A helical minibinder against an ArsR-family regulator from Azospirillum

The surface this binder covers is a small sheet of strands, with neighbouring loops and the start of a helix, on a putative ArsR-family transcriptional regulator from Azospirillum. Exposed hydrophobic side chains lie among arginines and acidic residues, and the binder lays two helices across them. All structures and binding effects described here come from computation, not measurement.

Target sequence: MPIADTEIADVARLLAILGEPSRLRIVRAVWERPQAVNRIVEATGLKQANVSKQLGCLVEAGILGRRRDGVSVIYFIALPLVRDLCRLVCAGVRQINDGKARMPPNEEVQRV

Starting binder: SLVTEEELDAAFNRAMKAFDNFYSFLDEYKAKKENGDDDDDDDDEEILKALKAQKDYDFEQFKAAYEAYAAQ

Co-folded model of the target and the binder:
Amino acid sequence: MPIADTEIADVARLLAILGEPSRLRIVRAVWERPQAVNRIVEATGLKQANVSKQLGCLVEAGILGRRRDGVSVIYFIALPLVRDLCRLVCAGVRQINDGKARMPPNEEVQRV
Amino acid sequence: SLVTEEELDAAFNRAMKAFDNFYSFLDEYKAKKENGDDDDDDDDEEILKALKAQKDYDFEQFKAAYEAYAAQ
């Protein structure tokens, strides 16, 4: 099936947004339950200003949602595919690392 | 059918209360295990299982409502 250039760009943008380590730490911080910013700061060890900026980016991208709860804003994973994507990528990374651990160091060619 | 903002807020509040109930009980359960107190352990595990199921259900209902609200 042909893919339009804009569809390729949208896919690349979503993956690039998730492909940032601070954003992955934030996604992990809200994985088990919805969280306020102070809890995400505690869980990630990142500075609050950085966390707030990254949360804004993740909400704008539709990856996270947010709802006000009294004086706090609570963040949660809003895009259902993010859970499946992250599980699949983590499993894939573990498989790749297991294959590398069984290979001698400095393999001349690492392909397919 | 459409989801109102009031329905979405109610589902959110219900889910948040269910999370609070589960994690409050879980914390007390863990404290009992650390002290070696196992009185009513089977009853506590049944309660914990029910609270976990309730939070999972209420949060799934909220997420479904959120998706429907965002799509309209």
């Amino acid at each position: 099936m042909p893919i339009a250039d804009t569809e390729i760009a949208d896919v690349a943008r979503l993956l690039a947004i998730l492909g940032e380590p601070s954003r992955l730490r934030i996604v992990r911080a809200v994985w088990e339950r919805p969280q306020a910013v102070n809890r995400i700061v505690e869980a990630t060890g990142l500075k609050q200003a950085n966390v707030s900026k990254q949360l804004g980016c993740l909400v704008e991208a539709g990856i996270l949602g947010r709802r006000r709860d009294g004086v706090s804003v609570i963040y949660f994973i809003a895009l259902p595919l993010v859970r499946d994507l992250c599980r699949l990528v983590c499993a894939g990374v573990r498989q790749i690392n297991d294959g590398k651990a069984r290979m001698p160091p400095n393999e001349e060619v690492q392909r397919v | 059918s459409l989801v109102t903002e009031e329905e979405l807020d109610a589902a959110f509040n219900r889910a948040m209360k269910a999370f609070d109930n589960f994690y409050s009980f879980l914390d007390e359960y863990k404290a009992k295990k650390e002290n070696g107190d196992d009185d009513d352990d089977d009853d506590d595990e049944e309660i914990l299982k029910a609270l976990k199921a309730q939070k999972d259900y209420d949060f799934e209902q909220f997420k479904a409502a959120y998706e429907a609200y965002a799509a309209q």

The first variant is F19A+F22W+K63V. In the binder's first helix, F19 rests on target R33 and P34, and F22 has no lasting contact; in the second, K63 lies near the like charge of target R83. The combination is predicted to diminish binding and is set aside. V63 packs on target A78 and P80, and W22 reaches target E32, but A19 touches only R33. Losing the ring over P34 may outweigh those gains.

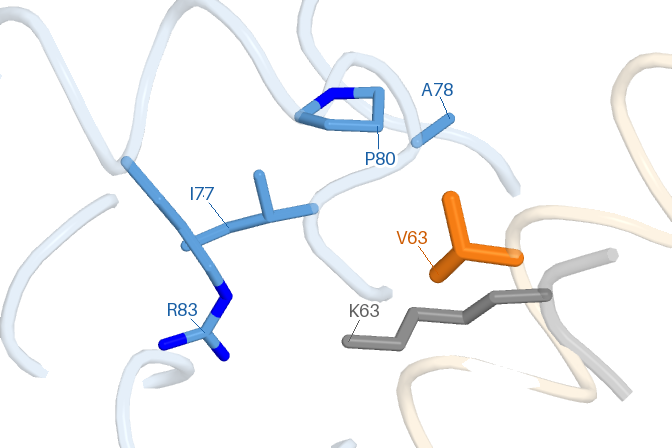
K63V beside target I77, A78, P80 and R83, with the old side chain gray, the new one orange and target residues blue. These views use one predicted model apiece and draw its polar contacts as dashes; the description keeps to bonds found in a majority of the models.

L8F+F59S+E67R changes binder residues that touch target R67, the P34 and F76 pair, and P80, respectively. Predicted binding falls sharply, and the binder has no reliable placement. A small, polar serine probably cannot cover the hydrophobic patch as F59 does.

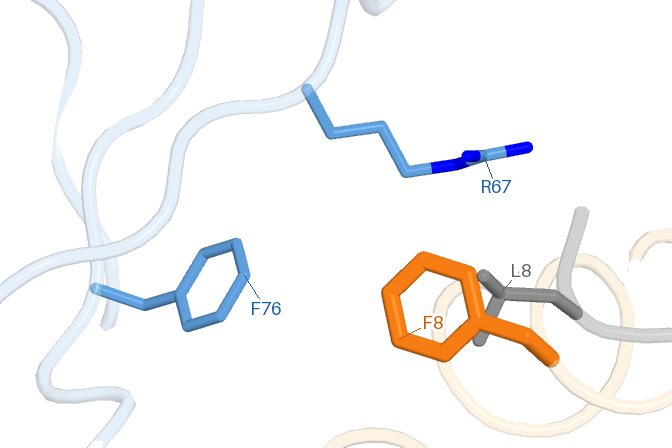
L8F with target R67 and F76.

In Y23Q+D42E+F59M, the outgoing Y23 lies against target R33, D42 makes no regular contact, and F59 covers target P34 and F76. This is predicted to diminish binding greatly, leaving the complex ill defined. Removing two aromatic rings at once may leave this design too little packing.

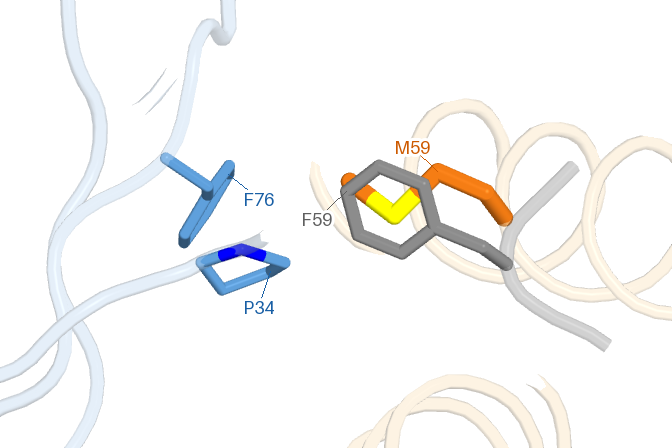
F59M with target P34 and F76.

F12K+M16Q+Y23D alters one face of the first helix, where F12 touches target R67 and I74, M16 touches P34, and Y23 touches R33. A large loss of binding is predicted, with no dependable arrangement of the chains. Charged and polar groups are costly to bury, which probably makes them poor partners for isoleucine and proline.

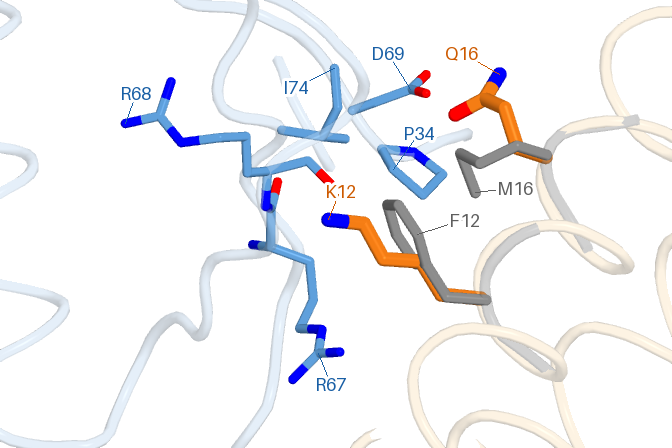
F12K and M16Q overlaid on the earlier design's pose, with target P34, R67, R68, D69 and I74.

Next comes L8F+F12V+E67I. Binder L8 and F12 both lean on target R67, F12 also meets I74, and binder E67 lies on target P80. The set is predicted to diminish binding severely, and the binder's position becomes uncertain. All the replacements are hydrophobic, so shape may matter: valine lacks the reach of phenylalanine.

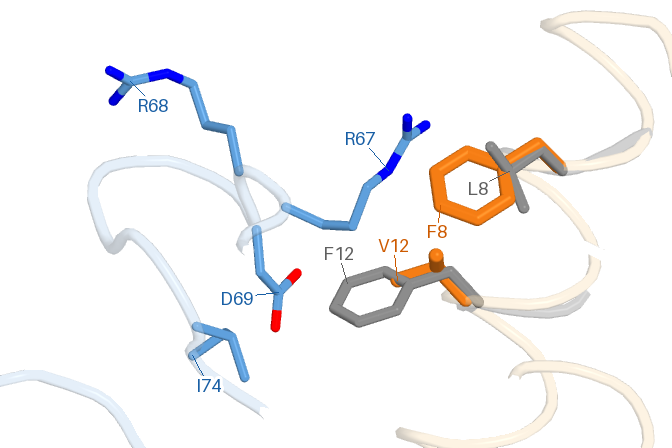
F12V and L8F superimposed on the earlier design's pose, near target R67, R68, D69 and I74.

E5H+F62I+E67M replaces a glutamate that grazes target R67, a ring that packs on target R67 and F76, and the glutamate on target P80. Modelled binding is much weaker, and no convincing complex emerges. Branched isoleucine may be a poor substitute for the flat face of F62.

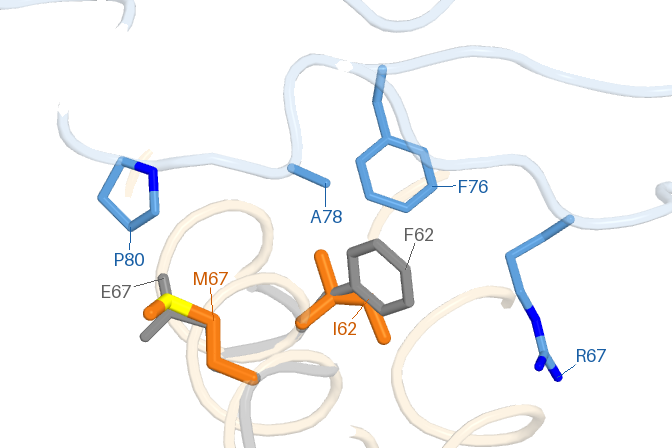
E67M and F62I laid onto the earlier design's pose, with target R67, F76, A78 and P80.

F19A+Y23Q+Y69K removes the two rings that rest on target R33, of which F19 also covers P34, along with a tyrosine that has no stable contact. It is predicted to diminish binding strongly, with no trustworthy pose. The starting design may rely on those rings to hold the target loop.

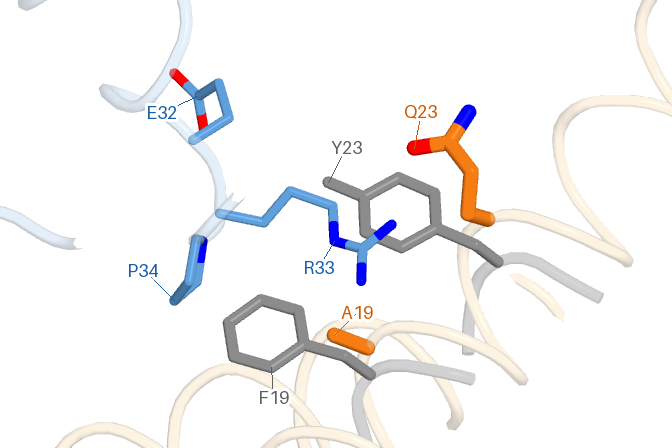
F19A and Y23Q beside target E32, R33 and P34.

In E5D+M16F+Y23W, the original E5 brushes target R67, M16 sits on P34, and Y23 sits on R33. Predicted binding drops steeply, and the binder finds no clear seat. The bulkier side chains may crowd the interface.

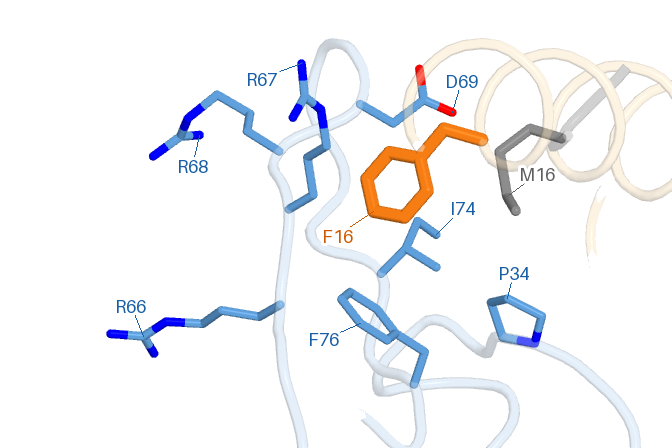
M16F among target P34, R66, R67, R68, D69, I74 and F76.

F22W+K63V+E67R changes the noncontacting F22, the lysine near target R83, and the glutamate on target P80. It is predicted to boost binding greatly and becomes the best design so far. V63 packs on target A78 and P80, while binder R67 keeps the P80 contact and hydrogen-bonds to the A78 backbone. Binder Y66 gains contacts with target G65 and the R66 backbone; W22 has no consistent partner. Replacing a repelled charge with packing and adding a backbone bond probably both help. The first variant shares F22W+K63V, so the difference lies in keeping F19, adding E67R, or both.

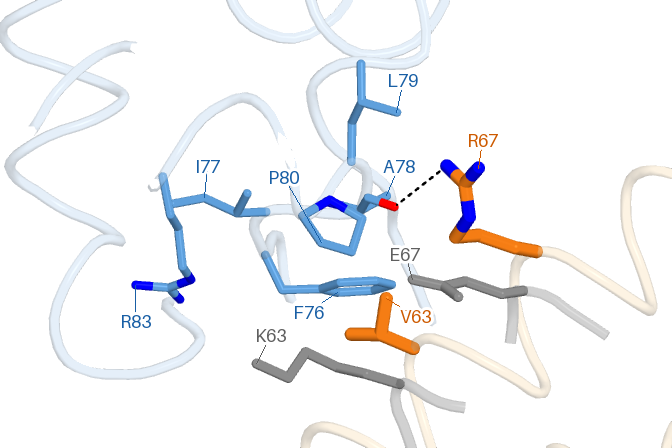
K63V and E67R with target F76, I77, A78, L79, P80 and R83.

F12L+Y23F+R67K is made on this new background. Binder F12 touches target R67, D69 and I74; Y23 packs on R33 and bonds to the E32 backbone; binder R67 holds target A78 and P80. These substitutions are predicted to diminish binding and are not kept. L12 retains the same partners, but F23 lacks the hydroxyl for the hydrogen bond, and K67 keeps the A78 bond while losing P80. Binder M16, F62 and V63 each lose a contact too, although V63 gains target F76, suggesting a looser fit overall.

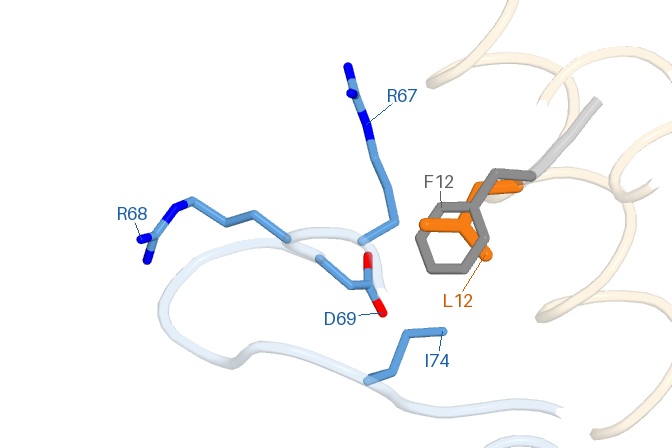
F12L with target R67, R68, D69 and I74.

F19A+Y23Q+Y69K now returns, with F19 on target R33 and P34, Y23 on E32 and R33, and Y69 still free. This time it is predicted to boost binding, and it is carried forward. A19 touches R33 and Q23 only skims it, but W22 now packs on target E32 and R33. Binder E5 gains a salt bridge to target R67, while Y66 loses its hold on target R66 and R67. The reversal must come from the F22W+K63V+E67R background. Plausibly, tryptophan takes over the loop while the firmer second helix keeps the binder seated.

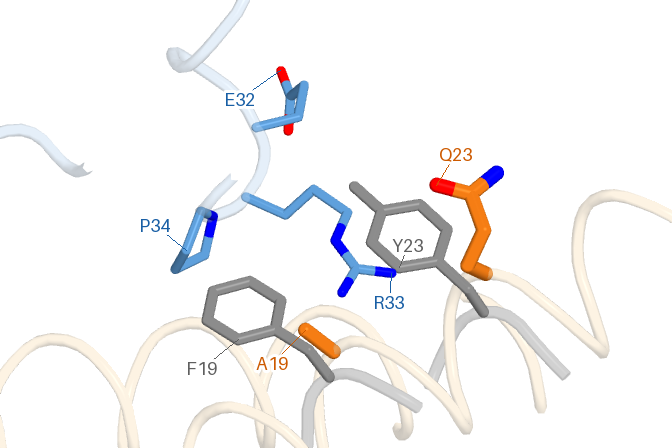
F19A and Y23Q with target E32, R33 and P34.

D9T+F12Y+V63I alters the binder's D9 salt bridge to target R67, the ring on target R67, D69 and I74, and the valine on A78 and P80. Binding is predicted to diminish drastically, and the placement is unresolved. Threonine cannot pair charges with arginine, and the two larger side chains may fit poorly.

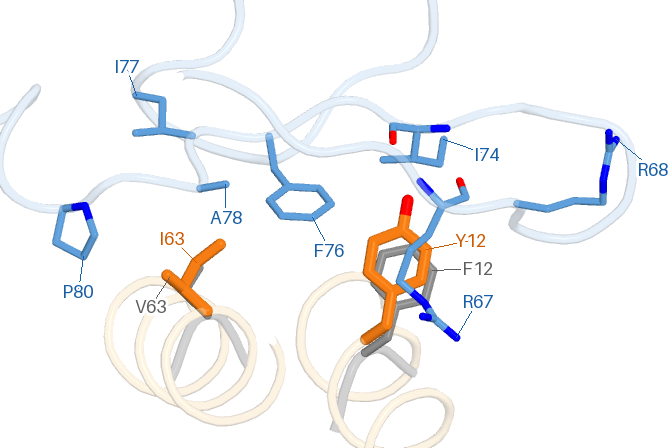
F12Y and V63I overlaid on the earlier design's pose, with target R67, R68, I74, F76, I77, A78 and P80.

In D40N+K55L+F59M, D40 is a binder loop residue without a regular partner, K55 forms a salt bridge and a backbone hydrogen bond with target E32, and F59 covers target P34 and F76. The variant is predicted to boost binding and becomes the best design so far. L55 packs on target R33, M59 keeps both of the ring's partners, and binder K52 adds packing against E32, with which it forms a salt bridge. N40 remains uninvolved. Leucine probably suits the hydrocarbon stem of the arginine. F59M also appeared in an earlier predicted loss, so its effect may depend on its company.

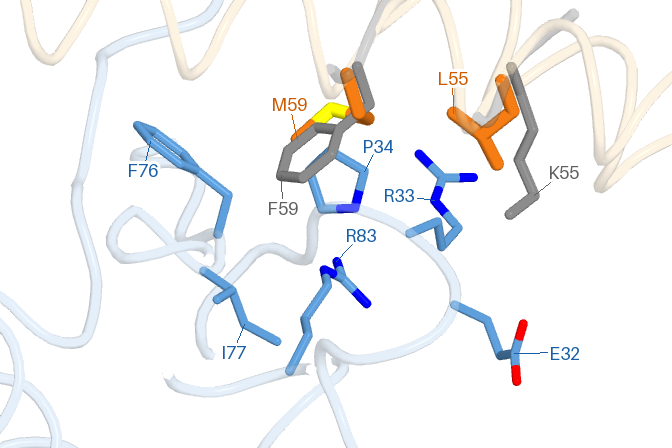
F59M and K55L among target E32, R33, P34, F76, I77 and R83.

K52E+F62L+R67Y changes the lysine paired with target E32, the ring on target R67 and F76, and the arginine on target A78 and P80. The prediction is a large decline in binding. E52 loses its partner, L62 reaches only F76, and Y67 trades the A78 bond and P80 for target L79. Binder L55 leaves R33, though Y66 regains its bond to the target R66 backbone. Weakening several anchors together is the likely cause.

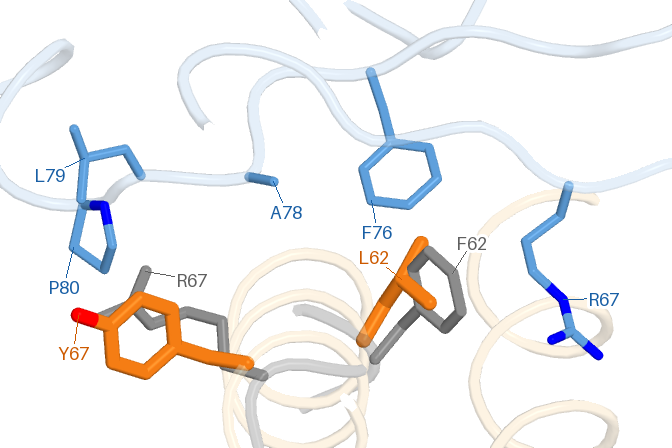
R67Y and F62L with target R67, F76, A78, L79 and P80.

In L8Y+L55V+Y66I, the leucines touch target R67 and R33, respectively, and Y66 spans target G65, F76 and A78. This is predicted to diminish binding markedly, with no credible docking. Valine and isoleucine may be too short to preserve the packing, and tyrosine too bulky at position 8.

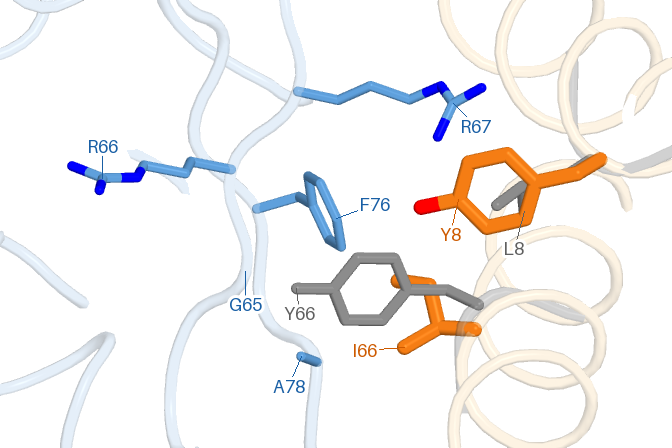
Y66I and L8Y placed on the earlier design's pose, with target G65, R66, R67, F76 and A78.

Q23Y+K52E+Y66H replaces the glutamine skimming target R33, the lysine on target E32, and the tyrosine over target G65, F76 and A78. Computed binding is far weaker. Y23 still only grazes R33, E52 faces the like charge of E32, and H66 keeps only F76. Binder W22 and L55 lose R33, and M59 loses F76. Charge repulsion and a smaller ring probably loosen both sides of the site.

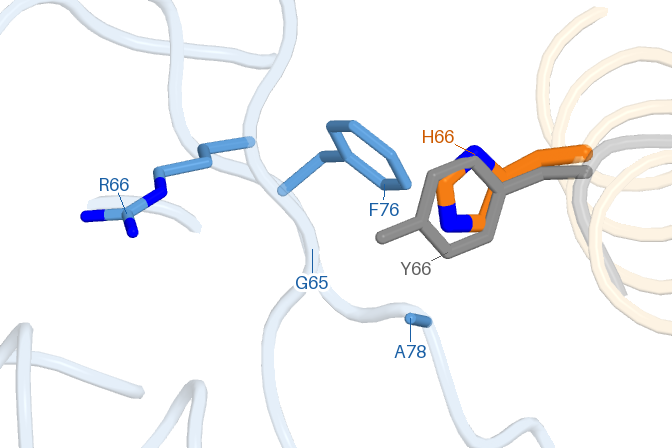
Y66H with target G65, R66, F76 and A78.

F12Y+L55R+V63L changes the ring on target R67, D69 and I74, the leucine on R33, and the valine now touching F76, A78 and P80. It is predicted to diminish binding substantially. Y12 hydrogen-bonds to D69 but leaves I74, as does binder M16. R55 gains a salt bridge and backbone bond with target E32, while W22 loses R33 and L63 retains only F76. The new polar bonds apparently do not repay the lost packing.

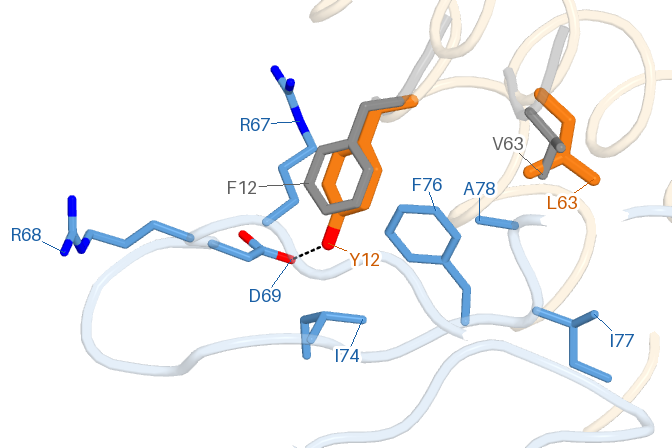
F12Y and V63L with target R67, R68, D69, I74, F76, I77 and A78.

L8M+F12I+F62I replaces three binder residues that pack around target R67, with F12 also on D69 and I74 and F62 on F76. Predicted binding collapses, and no definite pose remains. The arginine's flat guanidinium group and long stem probably pack better against rings than against branched chains.

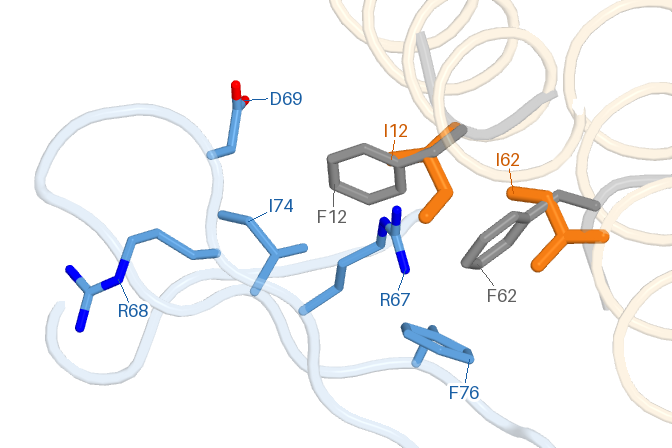
F12I and F62I overlaid on the earlier design's pose, with target R67, R68, D69, I74 and F76.

The best design overall combines F22W+K63V+E67R, F19A+Y23Q+Y69K and D40N+K55L+F59M. It is predicted to bind far better than the start, with a confidently modelled interface.

Final binder: SLVTEEELDAAFNRAMKAADNWQSFLDEYKAKKENGDDDNDDDDEEILKALKAQLDYDMEQFVAAYRAKAAQ

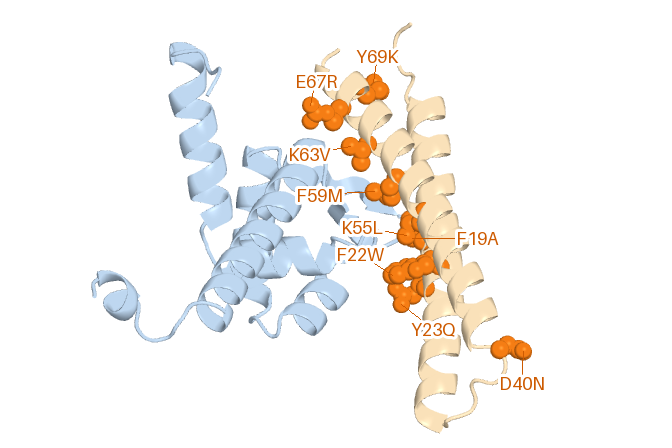
The whole final complex, with the target pale blue, the binder pale orange and side chains that differ from the start as orange spheres.

The predictions favor enclosing target R67 with binder L8, F12 and F62, and pairing its charge with E5 and D9. Target P34, I74 and F76 suit hydrophobic cover from F12, M16, M59 and F62. Toward target A78 and P80, the preferred set is a compact V63, a broad Y66 and an arginine at binder position 67 that bonds to the backbone. At the target's E32 and R33 loop, W22, A19 and L55 supply packing, with K52 opposite E32 and D20 opposite R33.

The predictions disfavor replacing the binder's rings at 12, 62 and 66, placing an acid at 52, enlarging V63, or trading hydrophobic packing for polar bonds. Removing the rings at 19 and 23 is favored only after F22W+K63V+E67R is in place. Because substitutions always came in groups, these preferences for single positions remain inferences.